Scientist: The target is an MmcQ/YjbR family DNA-binding protein from a Gemmatimonadota bacterium. Its site spans a beta sheet, neighbouring helices and a proline-rich loop.

The target sequence is MPSFLLNGRFLARFRDNDTVLVLQLATISERDVLMELDPRAFFFTEHYRNYPAVLVRLAEVARPLLIDVVREAWRHVASLPPPRPRKKPARGRKRRERSRGPAAA

Our starting 73-residue minibinder is GPSVEDIAELFRRVKREEYGEPPEAELKQVYMTDEEEFELMRIQSAPGGNSPEGLRRIREVVERILERNRRQQ

Here is the predicted structure of the unmutated complex.
Amino acid sequence: MPSFLLNGRFLARFRDNDTVLVLQLATISERDVLMELDPRAFFFTEHYRNYPAVLVRLAEVARPLLIDVVREAWRHVASLPPPRPRKKPARGRKRRERSRGPAAA
Amino acid sequence: GPSVEDIAELFRRVKREEYGEPPEAELKQVYMTDEEEFELMRIQSAPGGNSPEGLRRIREVVERILERNRRQQ
């Protein structure tokens, strides 16, 4: 099934002929809140009971809520230690200082 | 409802909004099996999942996923 990795970690996976999206969350409590907010759109099956993930019925979820929960899942996974070293330059480096790149060892 | 491509675009939009320029974060779309999904979930949610050993185990599973996807089964 189509799936997404963020920094080498699980973020999301499609299920049920791409009609359901599994999203990684920070906590099981977050899943419980979503299920109370919209029980038609958010659920879990037995395989996910003890894992902080929510299943989303994509035909039922309101688009603004889908955007919000996707952003929160992104933020959570992005905040975790990456399993592999980053390849790209460190963030927060000023562009104009890059030309001072050392010629020395 | 949203297609696979619509969700992919949504994640790319979130990436851009969170960082504003090409981010350090690496988003990859892959094909994943049920076994691979639950293997990752078990490691990530277990005590020590963020330890050096946990991170190494995550790398090993992800490398297997990426290799299988490259072969295009």
């Amino acid at each position: 099934m189509p799936s997404f990795l963020l920094n080498g970690r699980f973020l999301a996976r499609f299920r049920d002929n791409d009609t359901v999206l599994v999203l990684q969350l920070a906590t099981i409590s977050e899943r419980d809140v979503l299920m109370e907010l919209d029980p038609r759109a958010f659920f879990f099956t037995e395989h996910y009971r003890n894992y902080p993930a929510v299943l989303v019925r994509l035909a039922e979820v309101a688009r603004p809520l889908l955007i919000d929960v996707v952003r929160e899942a992104w933020r959570h996974v992005a905040s975790l230690p990456p399993p592999r070293p980053r390849k790209k330059p460190a963030r927060g480096r000023k562009r104009r200082e890059r030309s001072r790149g050392p010629a020395a060892a | 409802g949203p297609s696979v491509e619509d969700i992919a675009e949504l994640f790319r939009r979130v990436k851009r909004e969170e960082y504003g320029e090409p981010p350090e974060a690496e988003l990859k779309q892959v094909y994943m099996t049920d076994e691979e999904e639950f293997e990752l979930m078990r490691i990530q949610s277990a005590p020590g999942g963020n330890s050096p050993e946990g991170l190494r185990r995550i790398r090993e599973v992800v490398e297997r996923i990426l290799e299988r996807n490259r072969r295009q089964q």

How do they meet?

Colleague: The binder's first helix lies against target F4, V70 and W74, and its strand pairs with the target's first strand. Its second helix covers target F10 and Y48, and its third reaches P83. All structures and binding effects here come from computation, not measurement.

Scientist: Should I expect A25Q, Y31E and S45T to boost binding?

Colleague: Yes, a boost is predicted, making this candidate the baseline. In the binder's loop, Q25 reaches further than alanine, hydrogen-bonding to target N7 and meeting W74. On the strand, E31 keeps tyrosine's contact with target M1 and adds a hydrogen bond to its backbone. In the second helix, T45 meets target P52 where serine met Y51. Any of the three could be responsible.

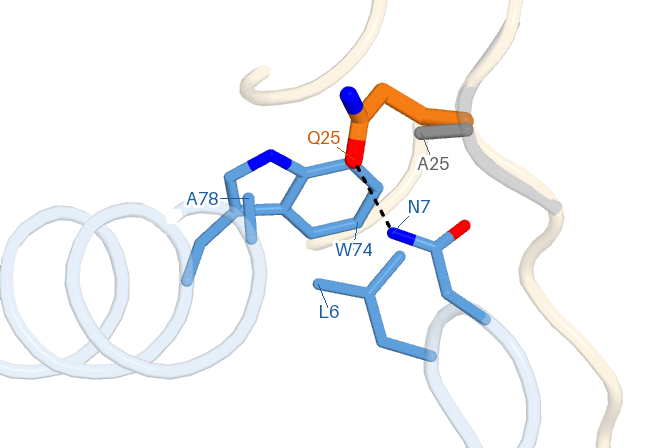
A25Q near target N7 and W74, with the old side chain gray, the new one orange and target residues blue. Only one of the repeated predictions is pictured each time, with dashes for its possible hydrogen bonds; the description keeps to bonds found in a majority of the models.

Scientist: Do D34E and E37M, in the second helix, cost us any binding?

Colleague: No, predicted binding holds, and the baseline stays. Both positions give up salt bridges to target R13 and R15. M37 also loses a hydrogen bond to target Y48 but adds V22, so hydrophobic contact may compensate.

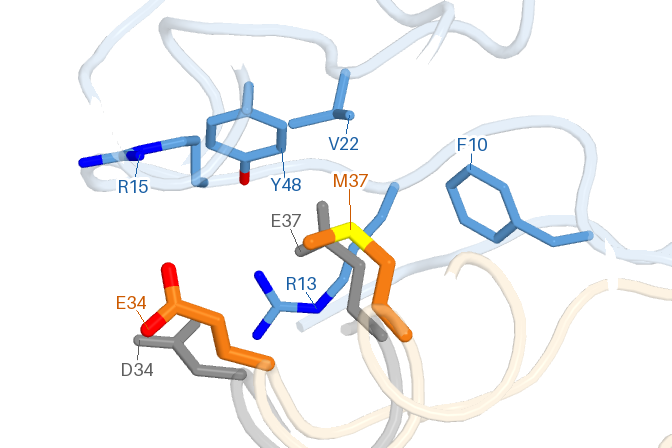
E37M and D34E with target F10, R13, R15, V22 and Y48.

Scientist: Do V14T and E24Q give better affinity than the baseline?

Colleague: No, predicted affinity is about equal, so neither is kept. Threonine, shaped like valine, keeps the first helix against target R71 and W74. The neutral Q24 loses the binder loop's salt bridge to target R86, with no evident net penalty.

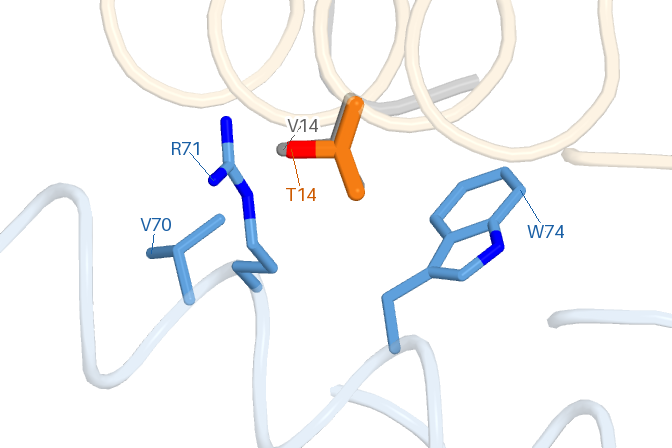
V14T beside target V70, R71 and W74.

Scientist: Is a boost likely from V4Y and L27Y?

Colleague: No, expect a decline. Early in the first helix, Y4 trades target D18 for F4. On the strand, Y27 still touches target F4 and W74, as leucine did. Two larger rings around F4 may crowd it, though the contacts don't establish that.

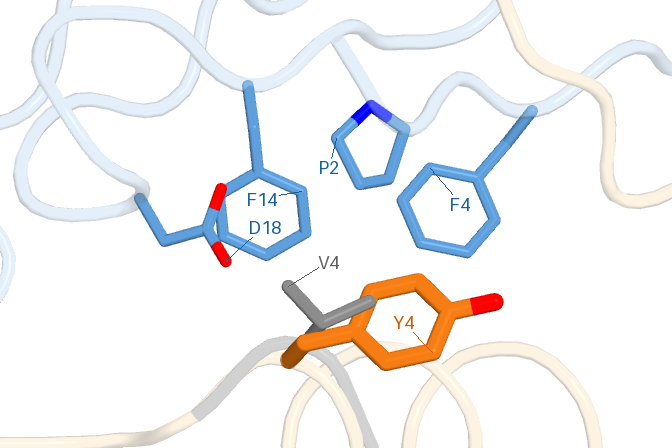
V4Y among target P2, F4, F14 and D18.

Scientist: Do we lose anything with I7L, R42Y and E63V?

Colleague: Yes, predicted binding falls sharply, and the pose changes. In the first helix, I7 nestled among target F4, F14, L21 and L58, whereas L7 lies by L34 and V69. Second-helix position 42 loses its faint contact with target Y51. V63, on a previously unengaged part of the third helix, now occupies target F4 and F14. It may offer a competing hydrophobic face, but no mutation is isolated.

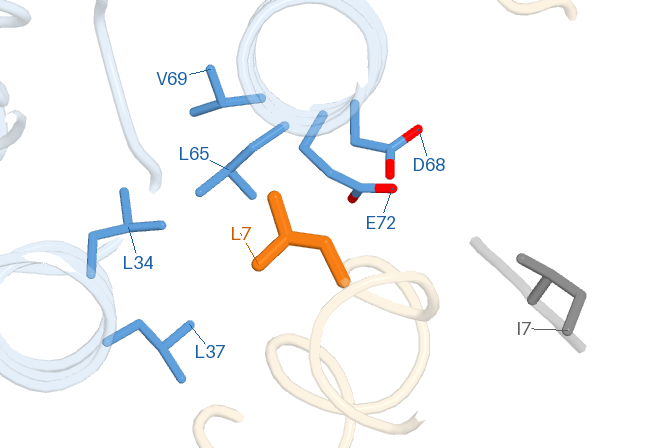
I7L near target L34, D68, V69 and E72, with the old binder overlaid on the new pose.

Scientist: Would V14I, E37M and L55Q beat the baseline's affinity?

Colleague: No, modelled affinity is about equal, and we keep the baseline. The longer I14 adds target V70, M37 again exchanges polar bonds for contact with V22, and third-helix Q55 touches target P83 as leucine did. These positions seem to allow some latitude.

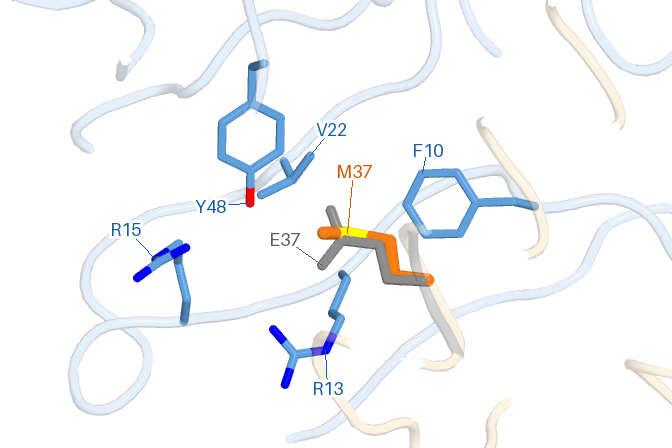
E37M with target F10, R13, R15, V22 and Y48.

Scientist: Should E26D and L27A, where the binder's loop enters its strand, boost binding?

Colleague: No, a decline is predicted. D26 loses the backbone hydrogen bonds to target N7, and alanine cannot span target F4 and W74 as leucine did. Binder Q25 and R59 lose hydrogen bonds too, suggesting the disturbance spreads.

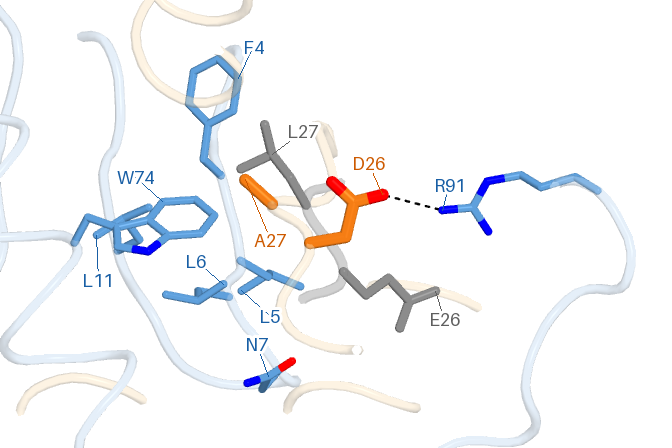
L27A and E26D near target F4, L5, N7 and W74.

Scientist: Does E21D cost us anything?

Colleague: No, it gains predicted binding and becomes the baseline. In the loop after the first helix, E21 had no lasting target contact, while D21 forms a salt bridge with target R91. The shorter acid may place its charge better against that basic tail.

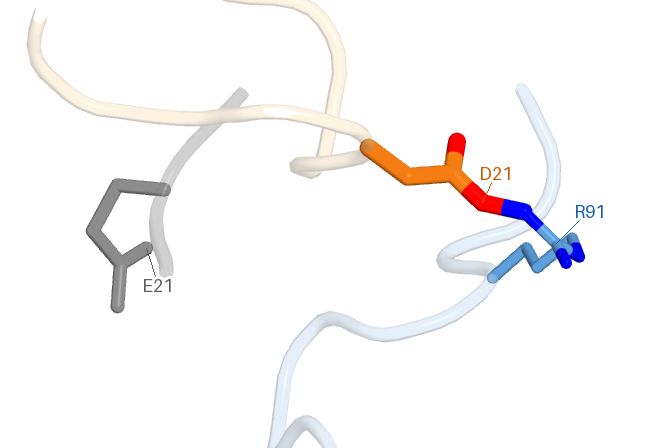
E21D beside target R91, with the old binder overlaid on the new pose.

Scientist: Does V30F improve on that affinity?

Colleague: No, predicted affinity is poorer. F30 keeps the strand's backbone hydrogen bond to target S3 and its contact with L5, but no longer rests against S3. Compact valine favors strands and probably fits this spot better.

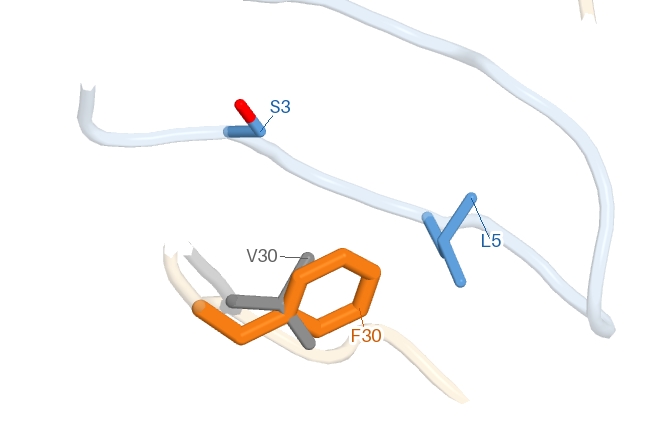
V30F against target S3 and L5.

Scientist: Can I expect a boost from F38W and L66T?

Colleague: No, expect no change, so the baseline stands. In the second helix, W38 keeps phenylalanine's contacts with target H47 and Y48 and adds a hydrogen bond to Y48. Third-helix position 66 stays off the interface. An extra bond need not pay off.

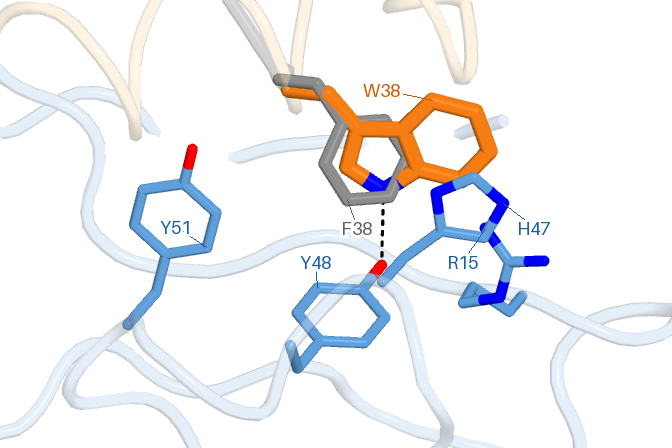
F38W near target H47, Y48 and Y51.

Scientist: Is there a cost to V14A, E17D and K28E?

Colleague: Yes, the prediction is weaker binding. In the first helix, A14 still touches target R71 and W74, and D17 keeps the salt bridge to R71. On the strand, E28 stays paired with target L5 and gains a salt bridge to R84. However, binder L27 loses target W74, so the smaller side chains may loosen that hydrophobic cluster.

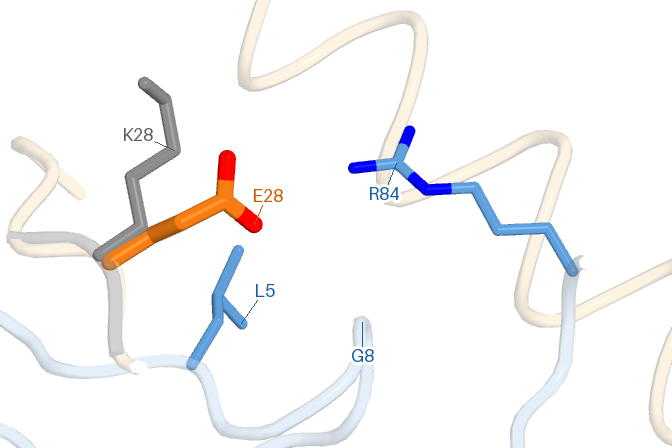
K28E with target L5, G8 and R84.

Scientist: Does R59W, in the third helix, give better affinity?

Colleague: No, computed affinity is poorer. Tryptophan still lies against target P83 and R84 but lacks arginine's hydrogen bond to the P83 backbone. That bond probably matters, since new contacts elsewhere don't offset the change.

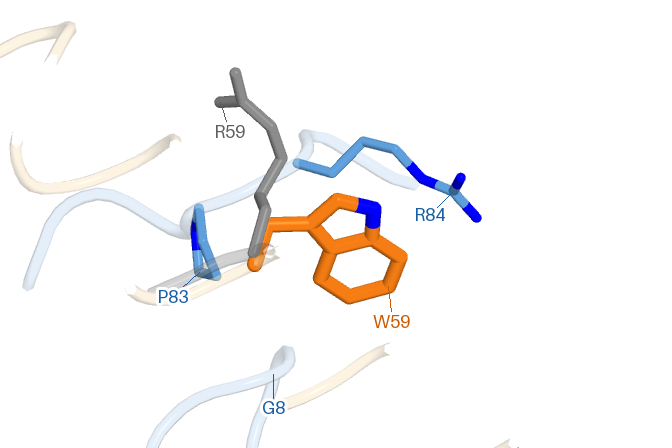
R59W beside target G8, P83 and R84.

Scientist: Should I expect L10E and P22S to boost binding?

Colleague: Yes, a boost is likely in the model, and this is the new baseline. In the first helix, L10 touched target L66, I67 and V70, while E10 keeps only I67. Loop position 22 shifts from grazing target R91 to grazing P89. Meanwhile binder I7 gains target L66, Y19 gains W74, and E18 forms a salt bridge with R71. The helix may settle better, through either mutation.

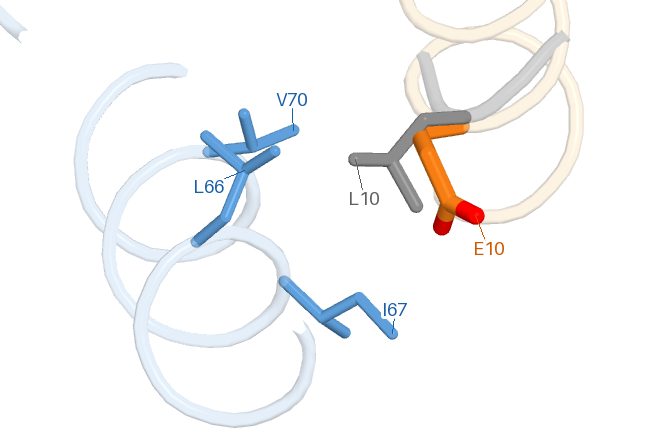
L10E near target L66, I67 and V70.

Scientist: Do E18Y and R42E cost us binding?

Colleague: Yes, predicted binding drops. Tyrosine cannot replace the first helix's salt bridges from E18 to target R71 and R75, and E42 only brushes target Y51, where arginine rested. Either loss could explain it.

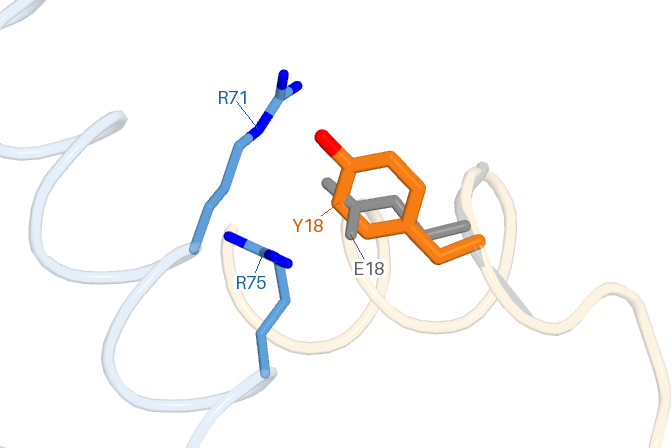
E18Y beside target R71 and R75.

Scientist: Do E17F and Q29N offer better affinity than the baseline?

Colleague: No, modelled affinity is poorer. F17 loses the salt bridge to target R71 and finds no replacement partner. On the strand, the shorter N29 still touches target F4. The missing charge is the more visible suspect.

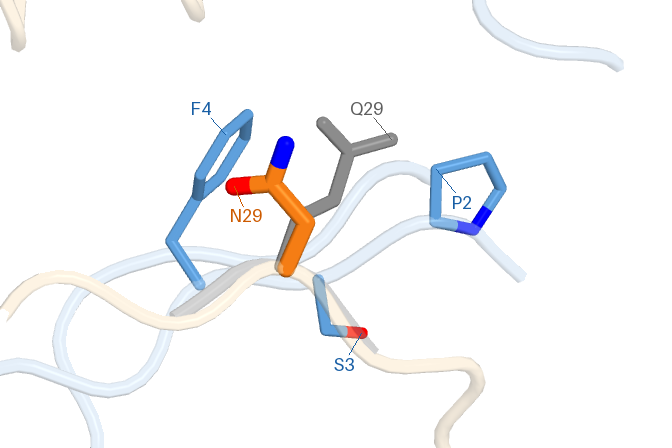
Q29N with target P2, S3 and F4.

Scientist: Might Q25L, E37D and T45S bring a boost?

Colleague: No, expect a decline. L25 touches target A78 but cannot make glutamine's hydrogen bonds to N7 and W74. S45, lacking threonine's methyl, barely reaches target Y51 and P52. D37 retains glutamate's interactions, so I suspect the other two.

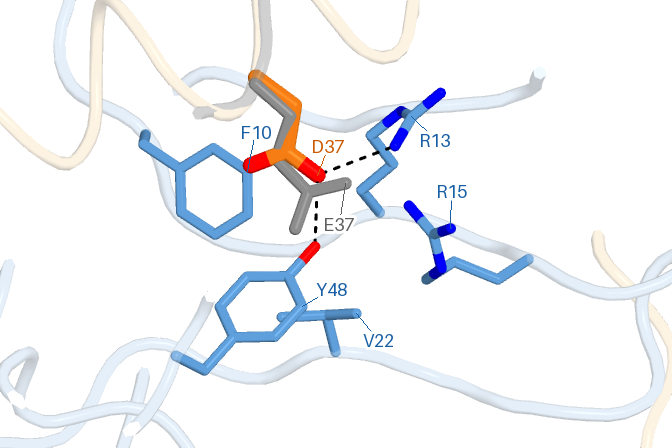
E37D among target F10, R13, R15 and Y48.

Scientist: Do we give up any binding with Y19F and Q29I?

Colleague: Yes, a loss is predicted. At the first helix's end, F19 still touches target W74 and A78, and I29 still touches F4. Binder V4, I7 and E24 lose contacts, but the mutated positions offer no clear explanation.

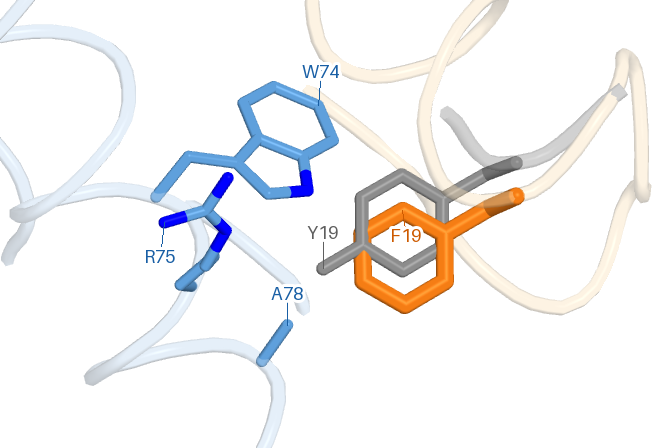
Y19F beside target W74, R75 and A78.

Scientist: Which candidate is best overall?

Colleague: The one combining L10E, E21D, P22S, A25Q, Y31E and S45T. It is predicted to bind far better than the starting design, with a confidently modelled interface, although D21's salt bridge to target R91 does not persist in it.

Its sequence is GPSVEDIAEEFRRVKREEYGDSPEQELKQVEMTDEEEFELMRIQTAPGGNSPEGLRRIREVVERILERNRRQQ

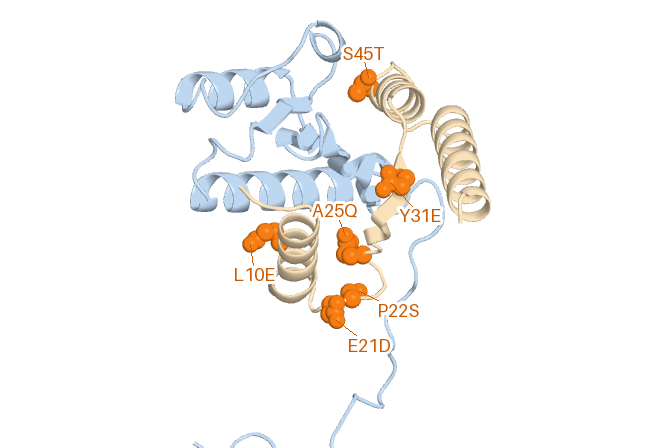
The final complex, with the target pale blue, the binder pale orange and side chains that differ from the start as orange spheres.

Scientist: So what does this target want from a binder?

Colleague: The predictions favor a hydrophobic core of binder V4, I7, F11 and L27 around target F4, with a branched side chain at 14 and tyrosine at 19 against W74. They favor a paired strand with compact V30, acids at 17 and 18 facing target R71 and R75, and aspartate at 21. Hydrogen bonding from Q25 and R59 looks useful. In the second helix, F38, M41 and T45 cover the target's aromatic patch, while 37 accepts glutamate or methionine, and 38 tryptophan.

They argue against bulky rings at binder 30 and 59 and, less certainly because those mutations came in groups, against rings at 4, 17, 18 and 27, alanine at 14 or 27, and a new hydrophobic patch on the third helix.